The target was a secretion system C-terminal sorting domain-containing protein from Ignavibacteria.

Target sequence: MDGDLESVTSAEVSCGTNATNKRNPGIEQIEPLEYSLENNYPNPFNPSTSISYSIREMGLVTLKIFDVLGREVSVLVNEMKEPGKYSINFDASKLSSGVYIYYINAGNFTSSKKMILTK

Starting nanobody, numbered sequentially along the chain: QVQLQESGGGLVQAGGSLRLSCAASGTILSSNSMGWYRQAPGKERELVAGIFADGDTFYADSVKGRFTISRDNAKNTVYLQMNSLKPEDTAVYYCAVPPGGRPPIRGYYDYWGQGTQVTVSS

A model of the two together, with the target as the first chain:
């Protein structure tokens, strides 16, 4: 199903059925866009993980990967981004097992999190 | 006006324990990452441990399993519990805070404490 069965209600008889699904599917309302950096998934990972983030206002976004000694090991994003939610794959097949840090800078929003590579 | 105050250093026998504290003013530590670094005479300042704003931690290999970084949000204080101390752990220990959501890694720290001496005797 495809876009889901939008037949919201079968207007089947009488009435009691109507009452049972009074709560309409509009509950999943669009939440306001906020800046965020989410936990990567999977974590631990081997050798790939997905990093997701959200941008509230258009601007330059960088997403960088470091090891714990502060060495930059990758730059995943370095470009202007429109408001929206994003996901990007990080392939660490050439890195050693260990702790890595991902860091987003989107103007006034900055955030960093740990991820664990287990080969 | 971020200010960091380390305490808890001193002289201890090998195998012993110490707990360092880093109290902050001018910032809320629960919203920030923090790091502990150390510098022995004649050596570069090196990573000991870090804690992210979300509470995740990481450690230098040389202290993993012996040291624990933690945070007490009610006291706006970060701790370094140091167990099984060795003479090689002798150093001045510094806490540091990167501004905002920057990571607790080398190159991102703008605020450093003045340091507390830890001396581990044989």
């Amino acid at each position: 199903m495809d876009g889901d069965l939008e037949s919201v209600t079968s207007a089947e008889v009488s009435c009691g059925t109507n009452a049972t699904n009074k709560r309409n599917p509009g509950i999943e309302q669009i939440e306001p866009l906020e800046y965020s950096l989410e936990n990567n998934y999977p974590n631990p990972f081997n050798p790939s993980t997905s990093i997701s983030y959200s941008i509230r206002e258009m601007g330059l976004v960088t997403l960088k990967i470091f090891d714990v000694l502060g060495r930059e090991v990758s730059v995943l994003v370095n470009e202007m981004k429109e408001p929206g939610k994003y996901s990007i794959n990080f392939d660490a097949s050439k890195l050693s097992s260990g702790v890595y840090i991902y860091y987003i800078n989107a103007g006034n929003f900055t955030s960093s999190k740990k991820m664990i590579l287990t080969k | 006006q971020v200010q960091l105050q380390e305490s808890g250093g001193g002289l201890v026998q090998a195998g012993g324990s110490l707990r360092l504290s880093c109290a902050a003013s001018g910032t809320i530590l629960s919203s920030n990452s923090m790091g502990w670094y150390r510098q022995a005479p004649g050596k570069e300042r090196e990573l000991v441990a870090g804690i992210f704003a979300d509470g995740d931690t990481f450690y230098a290999d040389s202290v993993k399993g012996r040291f624990t970084i933690s945070r007490d949000n009610a006291k706006n204080t970060v701790y370094l519990q140091m167990n099984s101390l060795k003479p090689e752990d002798t150093a001045v220990y510094y806490c540091a805070v990167p501004p905002g959501g920057r990571p607790p890694i080398r190159g991102y720290y703008d605020y450093w404490g003045q340091g507390t001496q830890v001396t581990v005797s044989s």

All structures and outcomes here were computed, so every statement about binding reflects a prediction and not a measurement.

The first design combined D54F, F58Y, I105R and Y108I, and ranked far worse than the starting nanobody. In CDR2, D54 had formed a salt bridge with the target's K113, while F58 lay against its V68 and I101. In CDR3, I105 and Y108 had both leaned on the target's F66. The variant could not be placed reliably on the target. Losing a charge pair while putting arginine against a hydrophobic surface was a plausible cause, though the effects could not be separated.

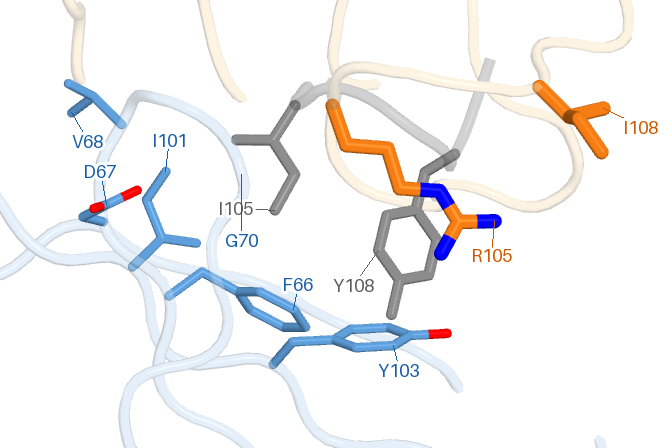
I105R and Y108I overlaid on the earlier pose near the target's F66, G70 and Y103, with old side chains gray, new ones orange and target residues blue. Each close-up shows one of several predicted models, with close polar atoms joined by dashes; the text follows the consensus of the predictions, so the two can differ.

A53R, on its own, ranked better. This CDR2 alanine had made no consistent contact, whereas arginine reached far enough to graze the target's T110 and S111. A long polar side chain probably suited these hydroxyl-bearing strand residues, although so light a touch explained the gain only in part. This became the working design.

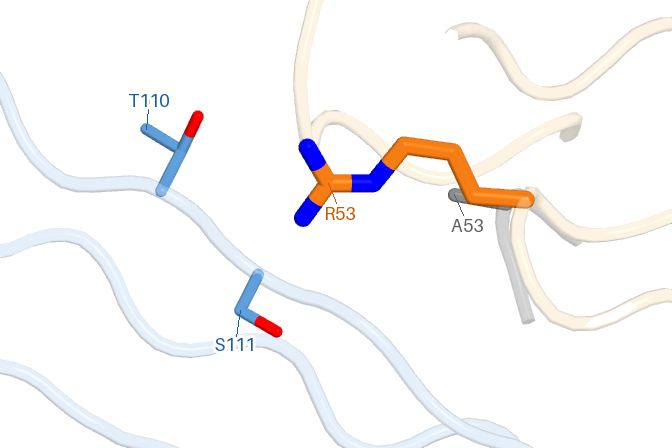
A53R beside the target's T110 and S111.

F52L, D54Y, G100L and G101P together were expected to reduce affinity sharply. F52 had covered the target's I101 and S112 through K114, while D54 now only brushed K113, as G100 did T110. The binder's G101 had hydrogen-bonded through its backbone to T110 and S112. Proline lacks an amide hydrogen and restricts the backbone, so it may have disrupted that pairing, but no dependable pose emerged to show this.

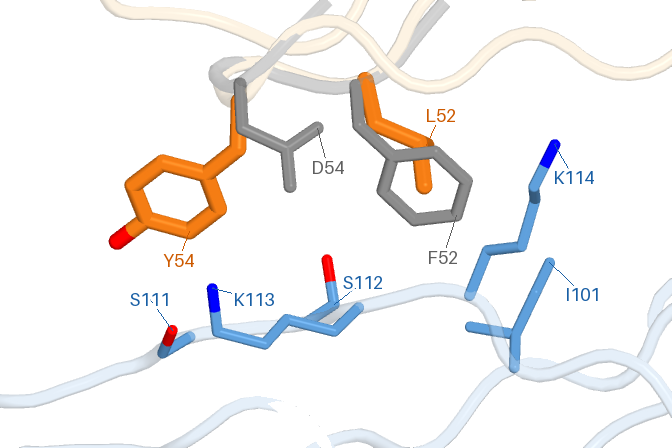
F52L and D54Y overlaid on the earlier pose near the target's I101 and S112 through K114.

With I105F alone, the nanobody underperformed badly in silico. Isoleucine had rested against the target's F66 and the loop residue G70. Phenylalanine kept the hydrophobic character, yet the complex became uncertain. The old contacts did not explain why, and the result showed only that the ring was unfavorable in this version of the binder.

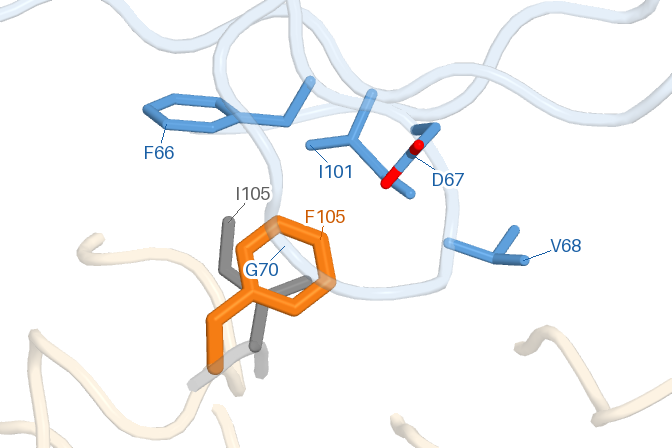
I105F near the target's F66, G70 and I101.

A design carrying F58L, G100R, G101L and Y108P ranked far worse and had no well-defined binding mode. It removed the aromatic rings that had met the target's V68 and I101 (from F58) and its F66 and Y103 (from Y108). It also replaced both glycines next to the target's T110, which may have cost CDR3 the shape needed for its backbone hydrogen bonds.

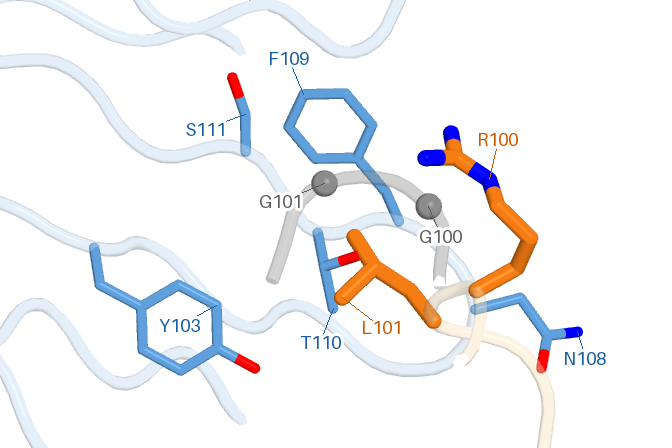
G101L and G100R overlaid on the earlier pose near the target's Y103, T110 and S111.

The combination of G100E, R102M, I105S and Y108L was also expected to reduce affinity greatly. G100 had been peripheral, but R102 had lain against the target's Y103, I105 against F66, and Y108 against both. Serine and leucine offered less surface to these aromatic residues, perhaps too little, though the placement was too uncertain to tell.

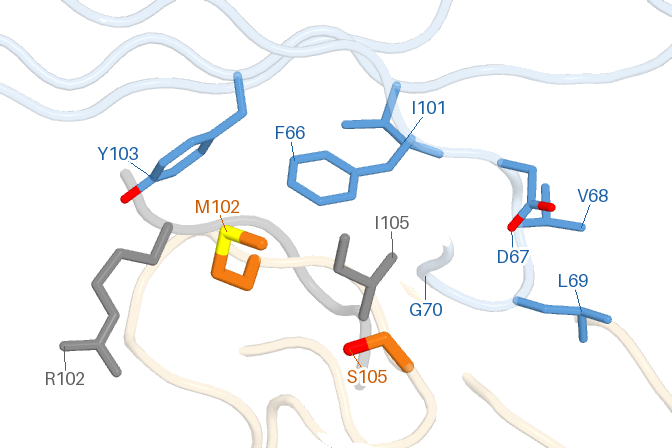
R102M and I105S near the target's F66, G70 and Y103.

F52T, D54Q, R102V and I105V underperformed the working design by a wide margin in silico. Shorter side chains replaced those that had reached the target's S112 through K114, Y103 and F66, and the negative charge near K113 was gone. Thinner packing under both loops could have accounted for the lack of a credible pose.

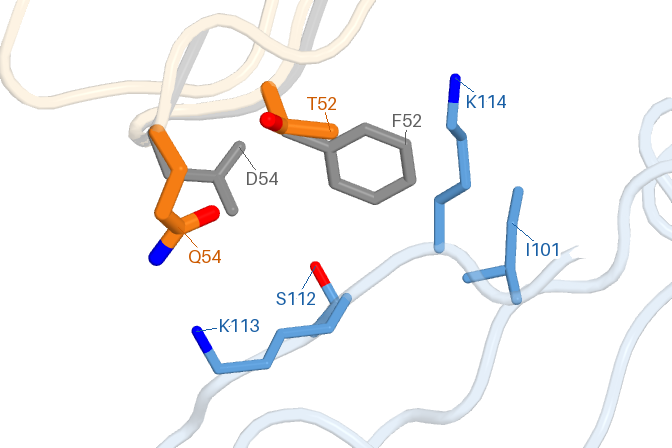
F52T and D54Q overlaid on the earlier pose near the target's I101, S112 and K113.

Next came F52L, R53K, D56E and I105M, which ranked far worse. Each kept its broad chemical class but changed shape or reach, at positions that had touched the target's strand from T110 to K114 or, for I105, its F66 and G70. D56, for instance, had sat against K114, and glutamate moved the charge farther out. The complex was unresolved, leaving no single substitution to blame.

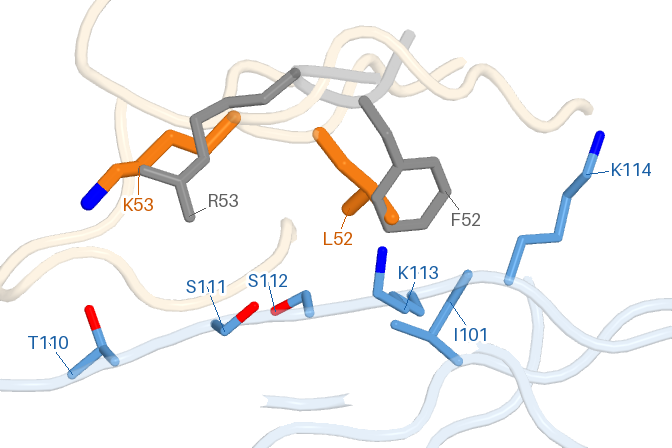
F52L and R53K near the target's I101 and T110 through K114.

Tested by itself, F52L was expected to reduce affinity substantially. The phenylalanine had spanned the target's I101, S112, K113 and K114, and with leucine the nanobody found no convincing position. With the rest of the binder as it then stood, the smaller side chain apparently could not stand in for the ring.

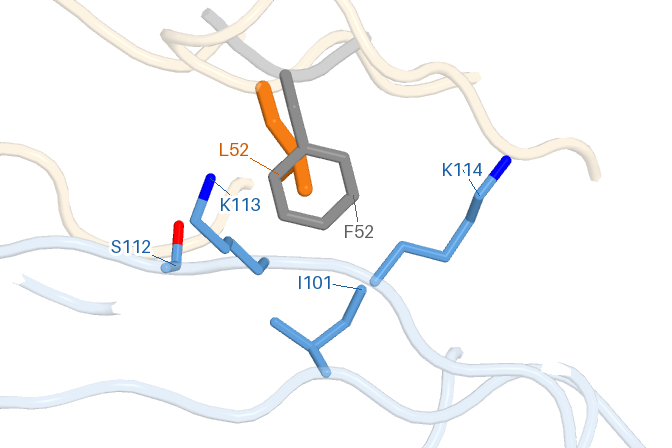
F52L near the target's I101, S112, K113 and K114.

Pairing I105F with D110K ranked far worse than the working design. The binder's D110, in CDR3, had made no lasting target contact, while I105 had met F66 and G70. Docking was again unreliable, so the charge reversal was not enough to make the phenylalanine acceptable.

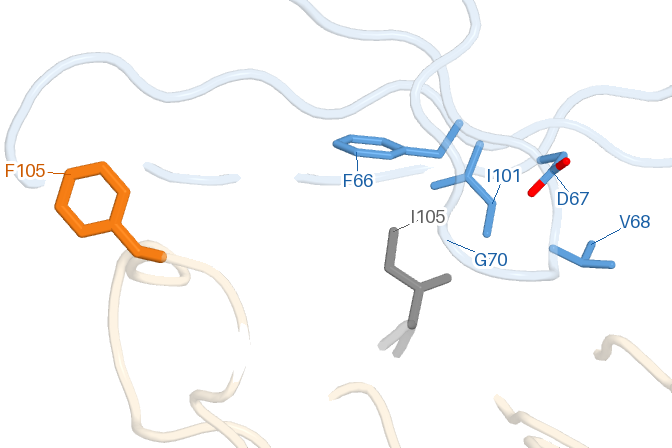
I105F overlaid on the earlier pose near the target's F66, G70 and I101.

F52L with P98A outperformed the working design in silico. Leucine retained the phenylalanine's contacts with the target's I101, S112 and K113, giving up K114. Position 98, near the start of CDR3, stayed off the target as either proline or alanine. Yet P98A was the only difference from the design with F52L alone, so it accounted for the rescue, perhaps by letting CDR3 settle differently. Both substitutions were carried forward.

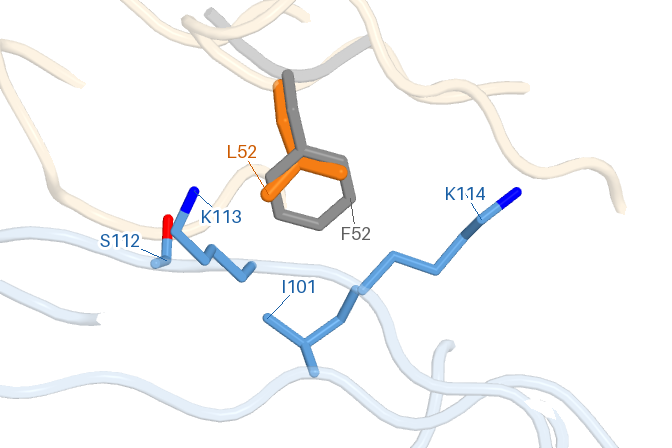
F52L beside the target's I101, S112 and K113.

The single substitution G101Q ranked far worse. Glycine had hydrogen-bonded to the target's T110 and S112, pairing backbone to backbone with the latter, and the glutamine variant had no trustworthy pose. Such a close approach to a strand probably needed glycine's small size or conformational freedom, consistent with the earlier designs containing proline or leucine here.

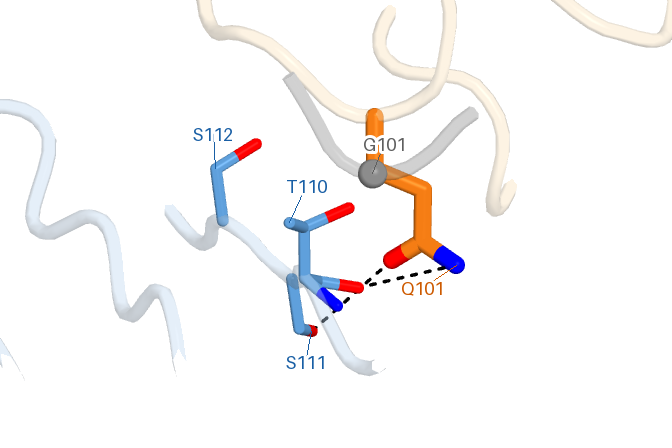
G101Q near the target's T110, S111 and S112.

One residue earlier, G100E ranked about the same as the working design. Glutamate only skimmed the target's T110, just as glycine had. This position seemed to have room for a side chain but offered the acid no useful partner, and the substitution was not kept.

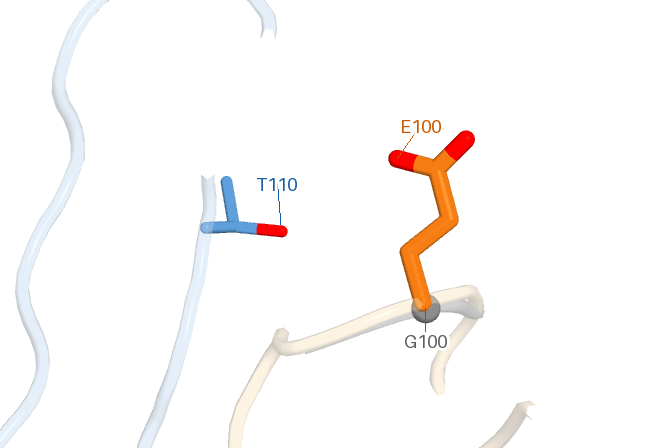
G100E beside the target's T110.

For D54Y, P103H, R106S and Y108V, a large reduction in affinity was expected. D54, which had regained its salt bridge to the target's K113 in the working design, lost its charge. The binder's P103 had nestled against the target's Y103 and S112, R106 had grazed L69 and G70, and Y108 had covered F66 and Y103. Changing a rigid proline and shrinking an aromatic may have unsettled CDR3, but the variant's position was too doubtful to confirm it.

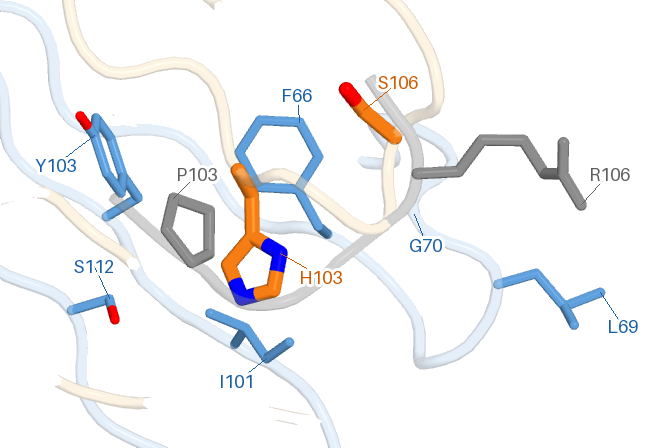
P103H and R106S near the target's L69, G70, Y103 and S112.

M34T, I105F, Y108F and D110K together ranked better and gave the new working design. F105 kept the isoleucine's contacts with the target's F66 and G70 and extended to L69 and I101, a hydrophobic patch well suited to a ring. F108 held F66 and Y103 without the tyrosine hydroxyl. Neither CDR1 position 34 nor the binder's position 110 engaged the target, before or after. Elsewhere, R102 gained contact with T110, while the D54 salt bridge disappeared, as did the contacts of framework L47 with V68 and of P103 with S112. Since I105F had fared poorly before, even with D110K, its acceptance probably depended on M34T, Y108F or the inherited F52L and P98A.

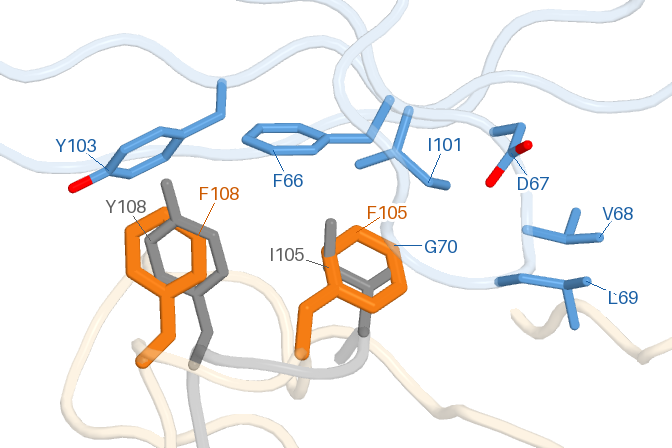
I105F and Y108F beside the target's F66, L69, G70, I101 and Y103.

A design with L52E, R53N, F58M and G101Y underperformed heavily in silico. L52 had lain along the target's S112 and K113, R53 had by now formed a hydrogen bond to the T110 backbone, and F58 had covered V68 and I101. Tyrosine also put a bulky ring where G101 paired with the strand. That was a likely contributor, given the G101Q result, although the variant yielded no clear pose.

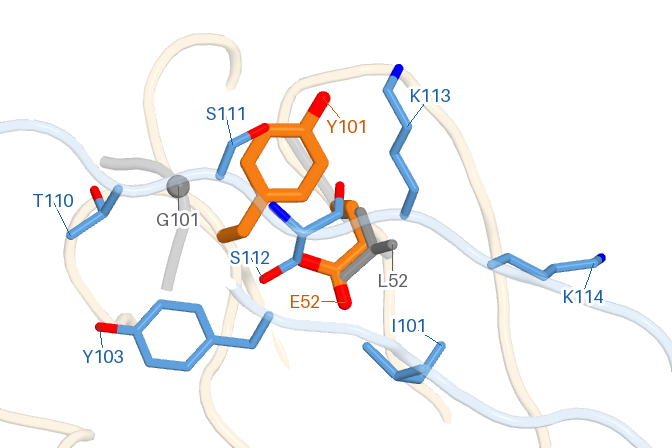
G101Y and L52E overlaid on the earlier pose near the target's I101 and T110 through K114.

The best design overall carried M34T, F52L, A53R, P98A, I105F, Y108F and D110K. It ranked far better than the starting nanobody, and its interface was predicted with confidence.

Final sequence: QVQLQESGGGLVQAGGSLRLSCAASGTILSSNSTGWYRQAPGKERELVAGILRDGDTFYADSVKGRFTISRDNAKNTVYLQMNSLKPEDTAVYYCAVAPGGRPPFRGFYKYWGQGTQVTVSS

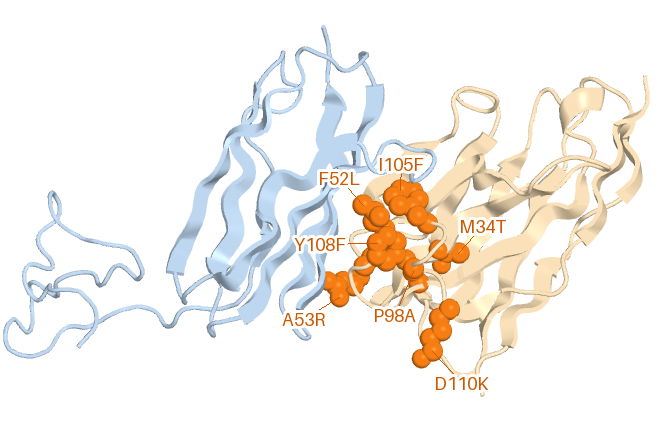
The whole final complex, with the target pale blue, the binder pale orange and side chains that differ from the start as orange spheres.

Along the target's strand from T110 to K114, the predictions favored close backbone contact, with glycine at binder position 101 bonding to T110 and S112, and the T57 backbone bonding to K114. They also favored arginine at 53 reaching T110, and leucine at 52 when accompanied by alanine at 98. D56 stayed against K114, whereas the D54 salt bridge proved dispensable.

Over the target's hydrophobic surface, the preferred binder placed F58 against V68 and I101, F105 against F66, L69, G70 and I101, and F108 against F66 and Y103, with R102 and P103 also meeting Y103. The predictions argued against replacing G101, and against combinations that put small or charged residues at 105 or removed the ring at 108. They also warned against transferring F52L or I105F in isolation, since each was favored only alongside other substitutions, including some that made no contact with the target.